The target was an NlpC/P60 domain-containing protein from Spirosomataceae.

Target sequence: MYGQKAYSPRVFVKECKKYIGTPYKFGGNDQRGIDCSGVICNAFSTFDIKIPRVSHQQAETFRTLKKLEKARKGDLVYFKTSGSRINHTGVIVKKKGKRKILFLHASTSGGVRIDDLASDYWKNKFVKVTRPIEYHRSK

Starting nanobody, numbered sequentially along its chain: QVQLVESGGGLVQAGDSLRLSCAASGRTSSLILVGWFRQAPGKERERVASIIVADDEPDYADSVKGRFTISRDNAKRTLYLQMNTLKPEDTAVYYCAAPDKYQRNYWGQGTQVTVSS

Co-folded model of the target and the binder:
């Protein structure tokens, strides 16, 4: 486990939610504009955890879950929105049952927002889900 | 297809209260999140408070926690922001906003709140 203030998926998600409504900006890192992987990096930095800045490298950083239905709040979701490489990242903010998974991300057209993974648009682009840090108390 | 209309803004003194309303009409069943945002002159728009529609749990920016309360009246399809202990730094145009599940964002026109010292 990393640090004395142990990582908390709940706190991680709360840090990501601070960016809701922020406009999209490729390579952006603040409230003036931010991109999908930047939200994730900034939220991890509050725990002094450094991760790769770009989405496809973030996707290789943490353990991949075998089944999406095992996902929970704080897990990271990855997409291919164009081309052949993972280029988009989000964080699960709510899960109700097996099929209602809401995730937060920086949308190129809508800024930082919450979307439903089951929508036709996002389910067709979904690649995988990872668990950032094993947190045995919240299993 | 969703319209959001804010009201309740105005000029007040530091320490006063105001209650903002956001009336929603149209196809509101597709909304994922409803929230209040504000933009002060020369600053970026920031989230003030929001509710994820599915769990109705509120979330607040640190700068307003304990002073502002977000709430909904589902029968009237109205979102509220109760603003207590107002400070000059709360001066901004306040917007109601709601993303839907079809990649659309709906924004109201804004209501001005001015807090004088």
């Amino acid at each position: 486990m990393y640090g004395q203030k142990a990582y908390s998926p709940r706190v991680f998600v709360k840090e990501c939610k601070k960016y809701i409504g922020t406009p999209y900006k490729f390579g952006g890192n603040d409230q003036r504009g931010i991109d999908c992987s930047g939200v994730i990096c900034n939220a991890f930095s509050t725990f002094d955890i450094k991760i790769p800045r770009v989405s496809h490298q973030q996707a290789e950083t943490f353990r991949t879950l075998k089944k999406l239905e095992k996902a929970r709040k704080g897990d990271l979701v990855y997409f291919k929105t164009s081309g052949s490489r993972i280029n988009h990242t989000g964080v699960i903010v709510k899960k109700k049952g097996k099929r209602k998974i809401l995730f937060l991300h920086a949308s190129t057209s809508g800024g930082v927002r919450i979307d439903d993974l089951a929508s036709d648009y996002w389910k067709n682009k979904f690649v995988k889900v990872t668990r950032p840090i094993e947190y045995h108390r919240s299993k | 297809q969703v319209q959001l209309v804010e009201s309740g803004g105005g000029l007040v003194q530091a320490g006063d209260s105001l209650r903002l309303s956001c009336a929603a009409s149209g196809r509101t069943s597709s909304l994922i999140l409803v929230g209040w945002f504000r933009q002060a002159p020369g600053k970026e728009r920031e989230r003030v408070a929001s509710i994820i529609v599915a769990d109705d749990e509120p979330d607040y920016a640190d700068s307003v926690k304990g002073r502002f309360t977000i709430s909904r009246d589902n029968a009237k399809r109205t979102l509220y922001l109760q603003m207590n202990t107002l400070k000059p730094e709360d001066t901004a145009v306040y917007y109601c906003a709601a993303p839907d599940k079809y990649q659309r964002n709906y924004w109201g026109q804004g209501t001005q709140v001015t807090v004088s010292s």

All structures and binding effects described here were inferred by computation rather than observed.

## Design 1: Ile32 and Arg104

The binder received threonine in place of Ile32 in CDR1 and tyrosine in place of Arg104 in CDR3. Ile32 had rested against target Leu102, Ile114 and Asp115, while the backbone of Arg104 hydrogen-bonded to target Arg113. Predicted binding was weaker than that of the starting nanobody, which remained the incumbent. No reliable binding mode emerged, and neither mutation could be blamed individually.

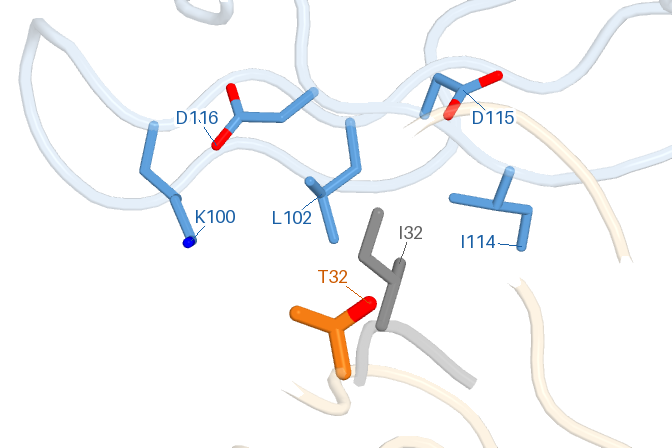
Threonine (orange) in place of Ile32 (gray), overlaid on the earlier pose beside target Leu102, Ile114 and Asp115 (blue). In every panel, a dashed line is a polar contact in that particular model; only those that persist from model to model count as bonds in the text.

## Design 2: Pro99

Phenylalanine was put in place of Pro99, a CDR3 residue lying against target Arg113. The complex was predicted to bind far more tightly, and this design became the incumbent. Phe99 kept that contact, while binder Gln103 switched its hydrogen bond from target Trp122 to Ser107. The flat ring probably offered the arginine a broader surface than proline had.

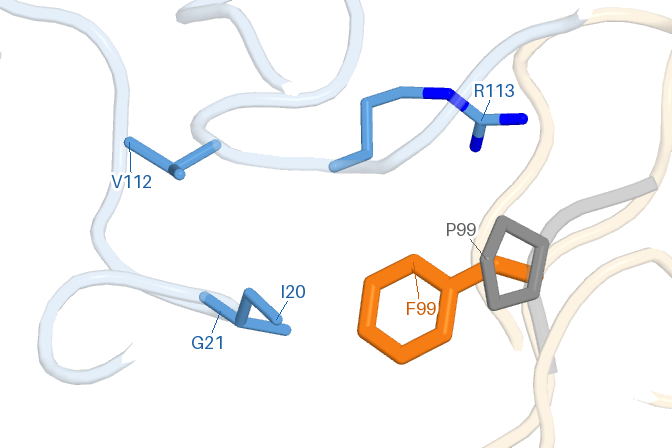
Phenylalanine in place of Pro99, with target Ile20 and Arg113.

## Design 3: Leu33 and Asp59

This design carried arginine in place of Leu33 in CDR1 and glutamate in place of Asp59 in CDR2. Leu33 had touched target Ile114, and Asp59 had formed a salt bridge with target Lys17. Predicted affinity was far lower than the incumbent's, and the binder's placement became uncertain. A charge beside nonpolar Ile114 may have been costly, although the mutations were not separated.

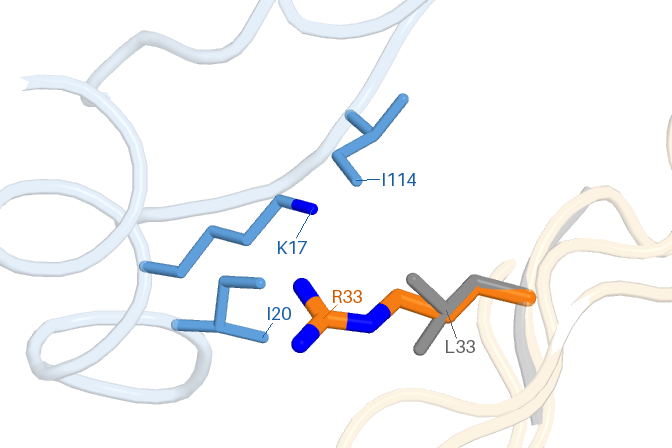
Arginine in place of Leu33, overlaid on the earlier pose near target Lys17, Ile20 and Ile114.

## Design 4: Asn105

Methionine went in place of Asn105 in CDR3, which had nestled against target Gly110 and hydrogen-bonded to its backbone and to target Arg113. The mutation yielded a far looser predicted binder, with no dependable pose. Methionine lacks the amide that lets asparagine both donate and accept hydrogen bonds, a likely reason for the loss.

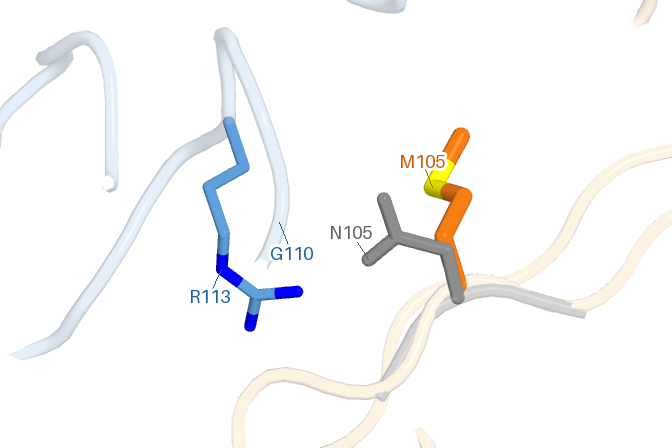
Methionine in place of Asn105, overlaid on the earlier pose near target Gly110 and Arg113.

## Design 5: Ile32 and Asn105

Valine in place of Ile32 accompanied tyrosine in place of Asn105. The isoleucine had contacted target Ile114, and the asparagine target Gly110 and Arg113. The computed verdict was strongly detrimental, and the interface could not be modelled with confidence. Losing the compact amide was a plausible cause, but the shorter valine may also have contributed.

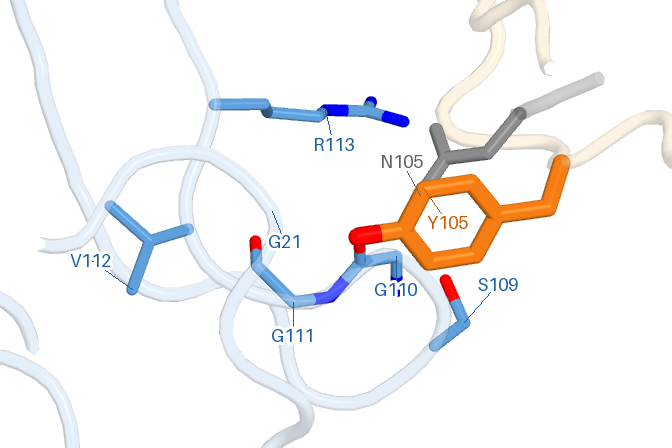
Tyrosine in place of Asn105, with target Ser109, Gly110 and Arg113.

## Design 6: Phe99

Tyrosine in place of Phe99 added a hydroxyl to the binder ring that met target Arg113. This variant's predicted binding was far weaker than the incumbent's. No trustworthy pose was available to explain it, though the hydroxyl may have lacked room or a hydrogen-bonding partner.

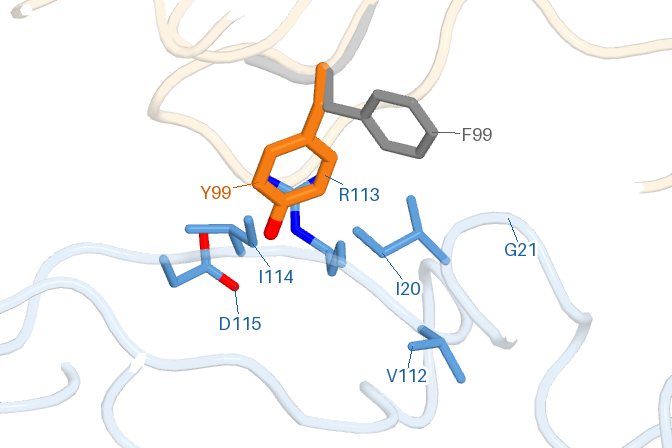
Tyrosine in place of Phe99, overlaid on the earlier pose near target Ile20, Val112 and Arg113.

## Design 7: Gln103

Glutamate was introduced in place of Gln103, the CDR3 residue hydrogen-bonded to target Ser107. The modelled complex bound more tightly, making this design the incumbent. Glu103 hydrogen-bonded to target Ser109 as well as Ser107. Elsewhere, binder Ile52 gained contact with target Lys94, and binder Leu33 lost contact with target Ile114. A carboxylate is a good acceptor for serine hydroxyls, which perhaps outweighed repulsion from nearby target Asp115.

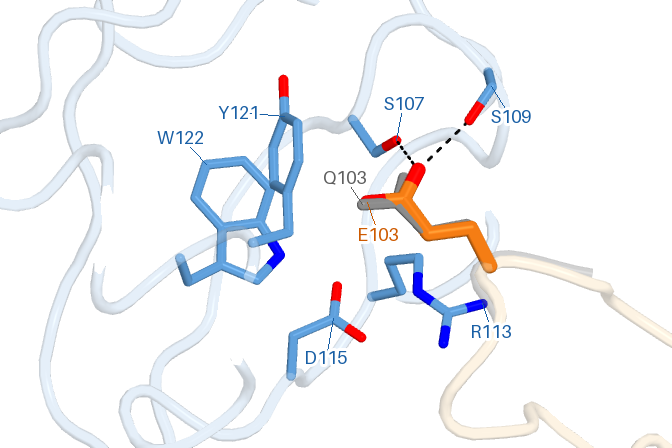
Glutamate in place of Gln103, with target Ser107, Ser109 and Asp115.

## Design 8: Ile52

Valine stood in place of Ile52, a CDR2 side chain that had leaned on target Lys94 and Leu102. Computed affinity was lower than the incumbent's. Val52 only grazed Leu102 and no longer met Lys94, suggesting that it was too short to fill the space.

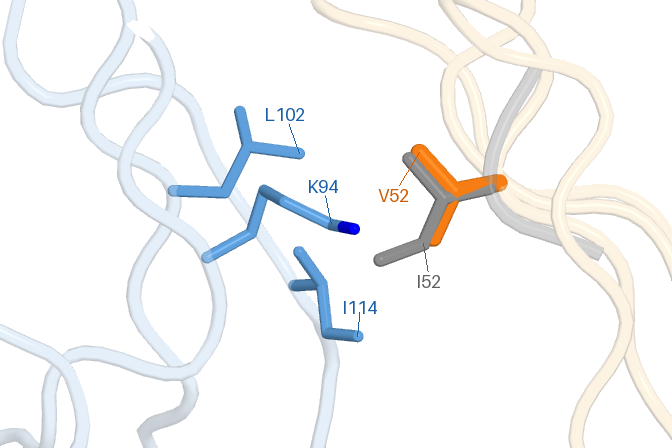
Valine in place of Ile52, with target Lys94, Leu102 and Ile114.

## Design 9: Phe99

The binder was given alanine in place of Phe99, whose ring had lain against target Arg113. This yielded a far looser predicted binder that could not be placed reliably. A methyl group presumably covered too little of the surface that the ring had occupied.

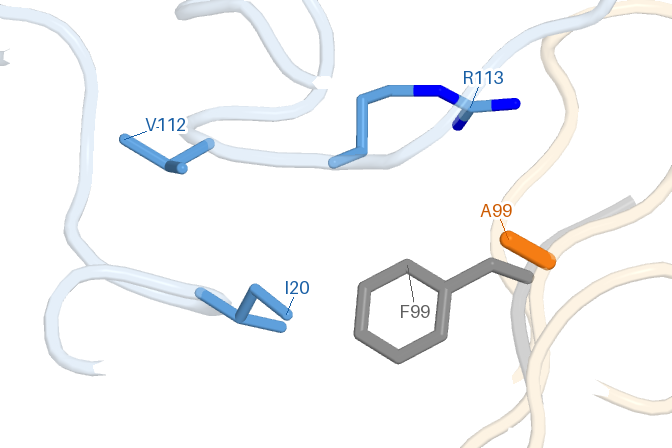
Alanine in place of Phe99, with target Ile20, Val112 and Arg113.

## Design 10: Ile52

Leucine was tried in place of Ile52, the binder's contact with target Lys94 and Leu102. The predicted effect was inconsequential, and the incumbent kept isoleucine. Leu52 retained those partners and also reached target Ile114. Taken with valine, this suggested that size mattered more here than branching.

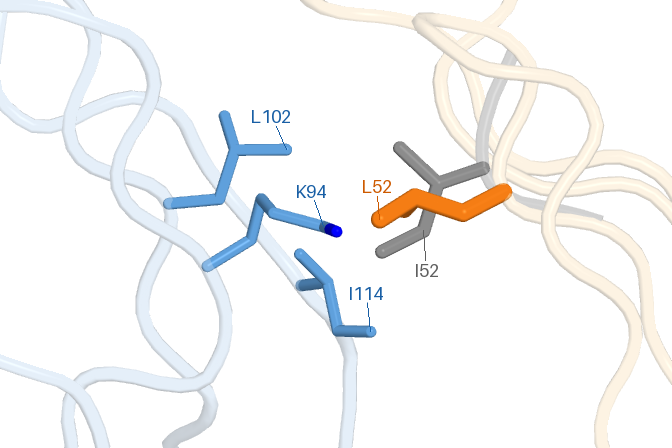
Leucine in place of Ile52, with target Lys94, Leu102 and Ile114.

## Design 11: Ala54 and Pro58

CDR2 received valine in place of Ala54 and threonine in place of Pro58. Ala54 had only brushed target Lys100, and Pro58 had made no persistent target contact. Predicted binding was stronger, and both mutations passed into the incumbent.

Val54 lightly touched target Lys94, Lys96 and Leu102, while Thr58 found no steady partner. The salt bridge to target Lys17 moved from binder Asp59 to Glu57. Binder Leu33 regained target Ile114, binder Ile52 lost target Leu102, and binder Arg47 approached the like charge of target Lys14. The loop may have settled differently, but neither mutation could be credited alone.

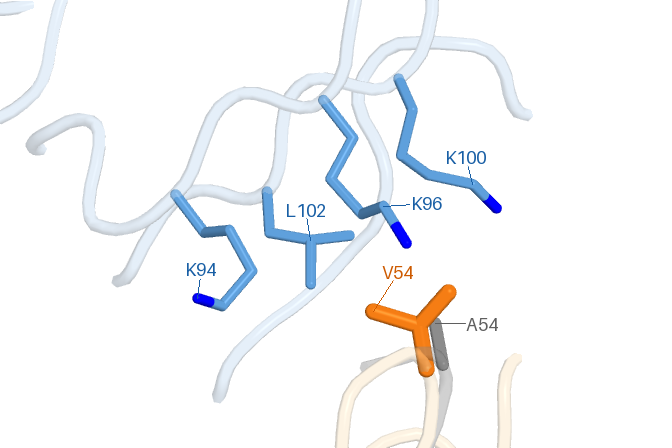
Valine in place of Ala54, with target Lys94, Lys96, Lys100 and Leu102.

## Design 12: Val54

Isoleucine in place of Val54 enlarged a binder side chain that had skimmed target Lys94, Lys96 and Leu102. The complex was predicted to bind about as tightly as the incumbent, so valine stayed. Ile54 lay against target Lys96 and Lys100, but contact with flexible lysines may have been worth little.

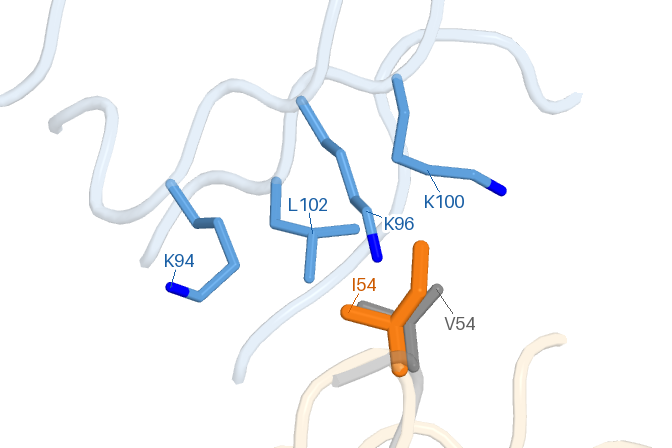
Isoleucine in place of Val54, with target Lys96 and Lys100.

## Design 13: Glu57 and Asn105

Leucine in place of Glu57 in CDR2 was combined with arginine in place of Asn105. Glu57 had formed salt bridges with target Lys17 and Lys94, and Asn105 had hydrogen-bonded to target Gly110 and Arg113. Expected affinity was far lower than the incumbent's, with no convincing arrangement of the complex. Either mutation could have disrupted polar pairing.

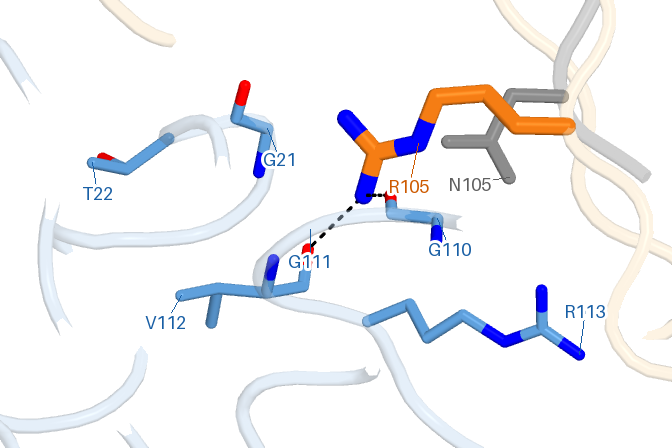
Arginine in place of Asn105, with target Gly21, Gly110 and Arg113.

## Design 14: Glu57 and Glu103

This design had aspartate in place of Glu57 and glutamine in place of Glu103. Glu57 had paired with target Lys17 and Lys94, while Glu103 had hydrogen-bonded to target Ser107, Ser109 and Trp122, close to Asp115. The mutations yielded a binder predicted to be roughly equivalent to the incumbent, and neither was retained.

Asp57 kept only the Lys94 bridge. Gln103 rested against Trp122 without the former hydrogen bonds. Relief of repulsion from Asp115 may have offset these losses.

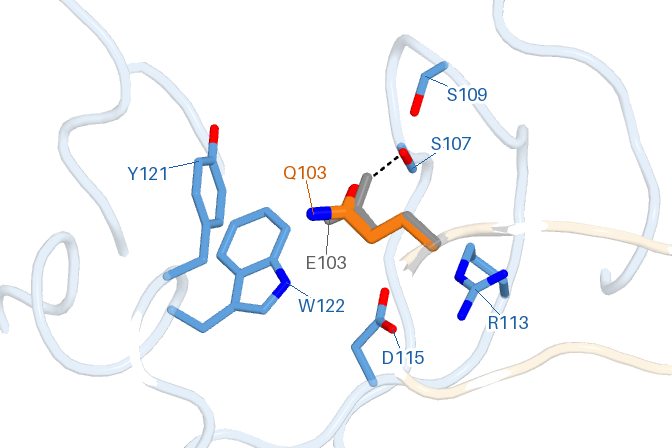
Glutamine in place of Glu103, with target Ser107, Ser109, Asp115 and Trp122.

## Design 15: Phe99

Tryptophan was set in place of binder Phe99, which by then touched target Ile20 as well as Arg113. The computed verdict was detrimental. Trp99 kept both partners, but binder Glu103 lost its hydrogen bond to target Ser109, and binder Glu44 its contact with target Gln31. The larger ring possibly nudged the binder out of register.

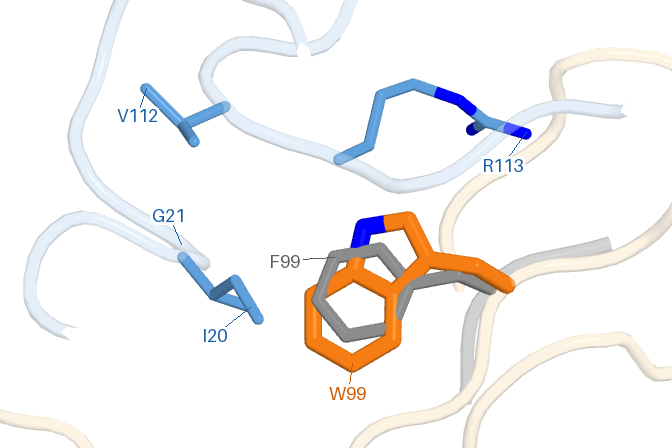
Tryptophan in place of Phe99, with target Ile20 and Arg113.

## Design 16: Asn105

The sole mutation was arginine in place of Asn105, the binder's link to target Gly110 and Arg113. Predicted binding was far weaker than the incumbent's. Arg105 preserved the Gly110 contacts but lost the hydrogen bond to Arg113, probably because a positively charged donor had replaced an acceptor. This mutation could thus have sufficed for the loss in design 13, leaving the effect of Leu57 unknown.

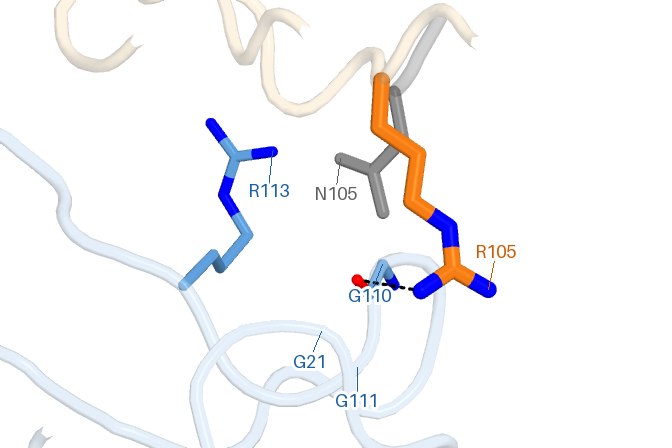
Arginine in place of Asn105, with target Gly110, Gly111 and Arg113.

## What the predictions favored

The best design overall was design 11, predicted to bind far better than the starting nanobody. It carried valine in place of Ala54, threonine in place of Pro58, phenylalanine in place of Pro99 and glutamate in place of Gln103.

Final sequence: QVQLVESGGGLVQAGDSLRLSCAASGRTSSLILVGWFRQAPGKERERVASIIVVDDETDYADSVKGRFTISRDNAKRTLYLQMNTLKPEDTAVYYCAAFDKYERNYWGQGTQVTVSS

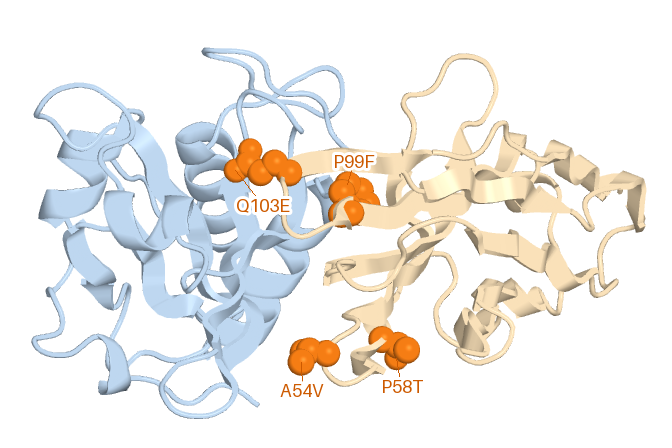
The final complex, with the target pale blue, the binder pale orange and side chains differing from the start as orange spheres.

The predictions favored a CDR3 fitted closely around target Arg113, with backbone hydrogen bonds from binder Asp100 and Arg104. Binder position 99 did best with phenylalanine against target Ile20 and Arg113; tryptophan was poorer, and proline, alanine and tyrosine much poorer. Position 105 favored asparagine's small amide, linking target Gly110 and Arg113, over methionine or arginine. Glutamate at 103 suited the target's serines, although glutamine did about as well alongside Asp57.

Outside CDR3, the predictions favored isoleucine or leucine over valine at binder position 52, and Val54 with Thr58 as a pair, with no gain from isoleucine at 54. Acidic binder residues at 55, 57, 59 and 62 complemented target Lys14, Lys17 and Lys94, though their individual worth was not isolated. Binder Ile32 and Leu33 covered target Ile114. Smaller, polar or charged replacements there appeared best avoided, on the limited evidence of paired mutations.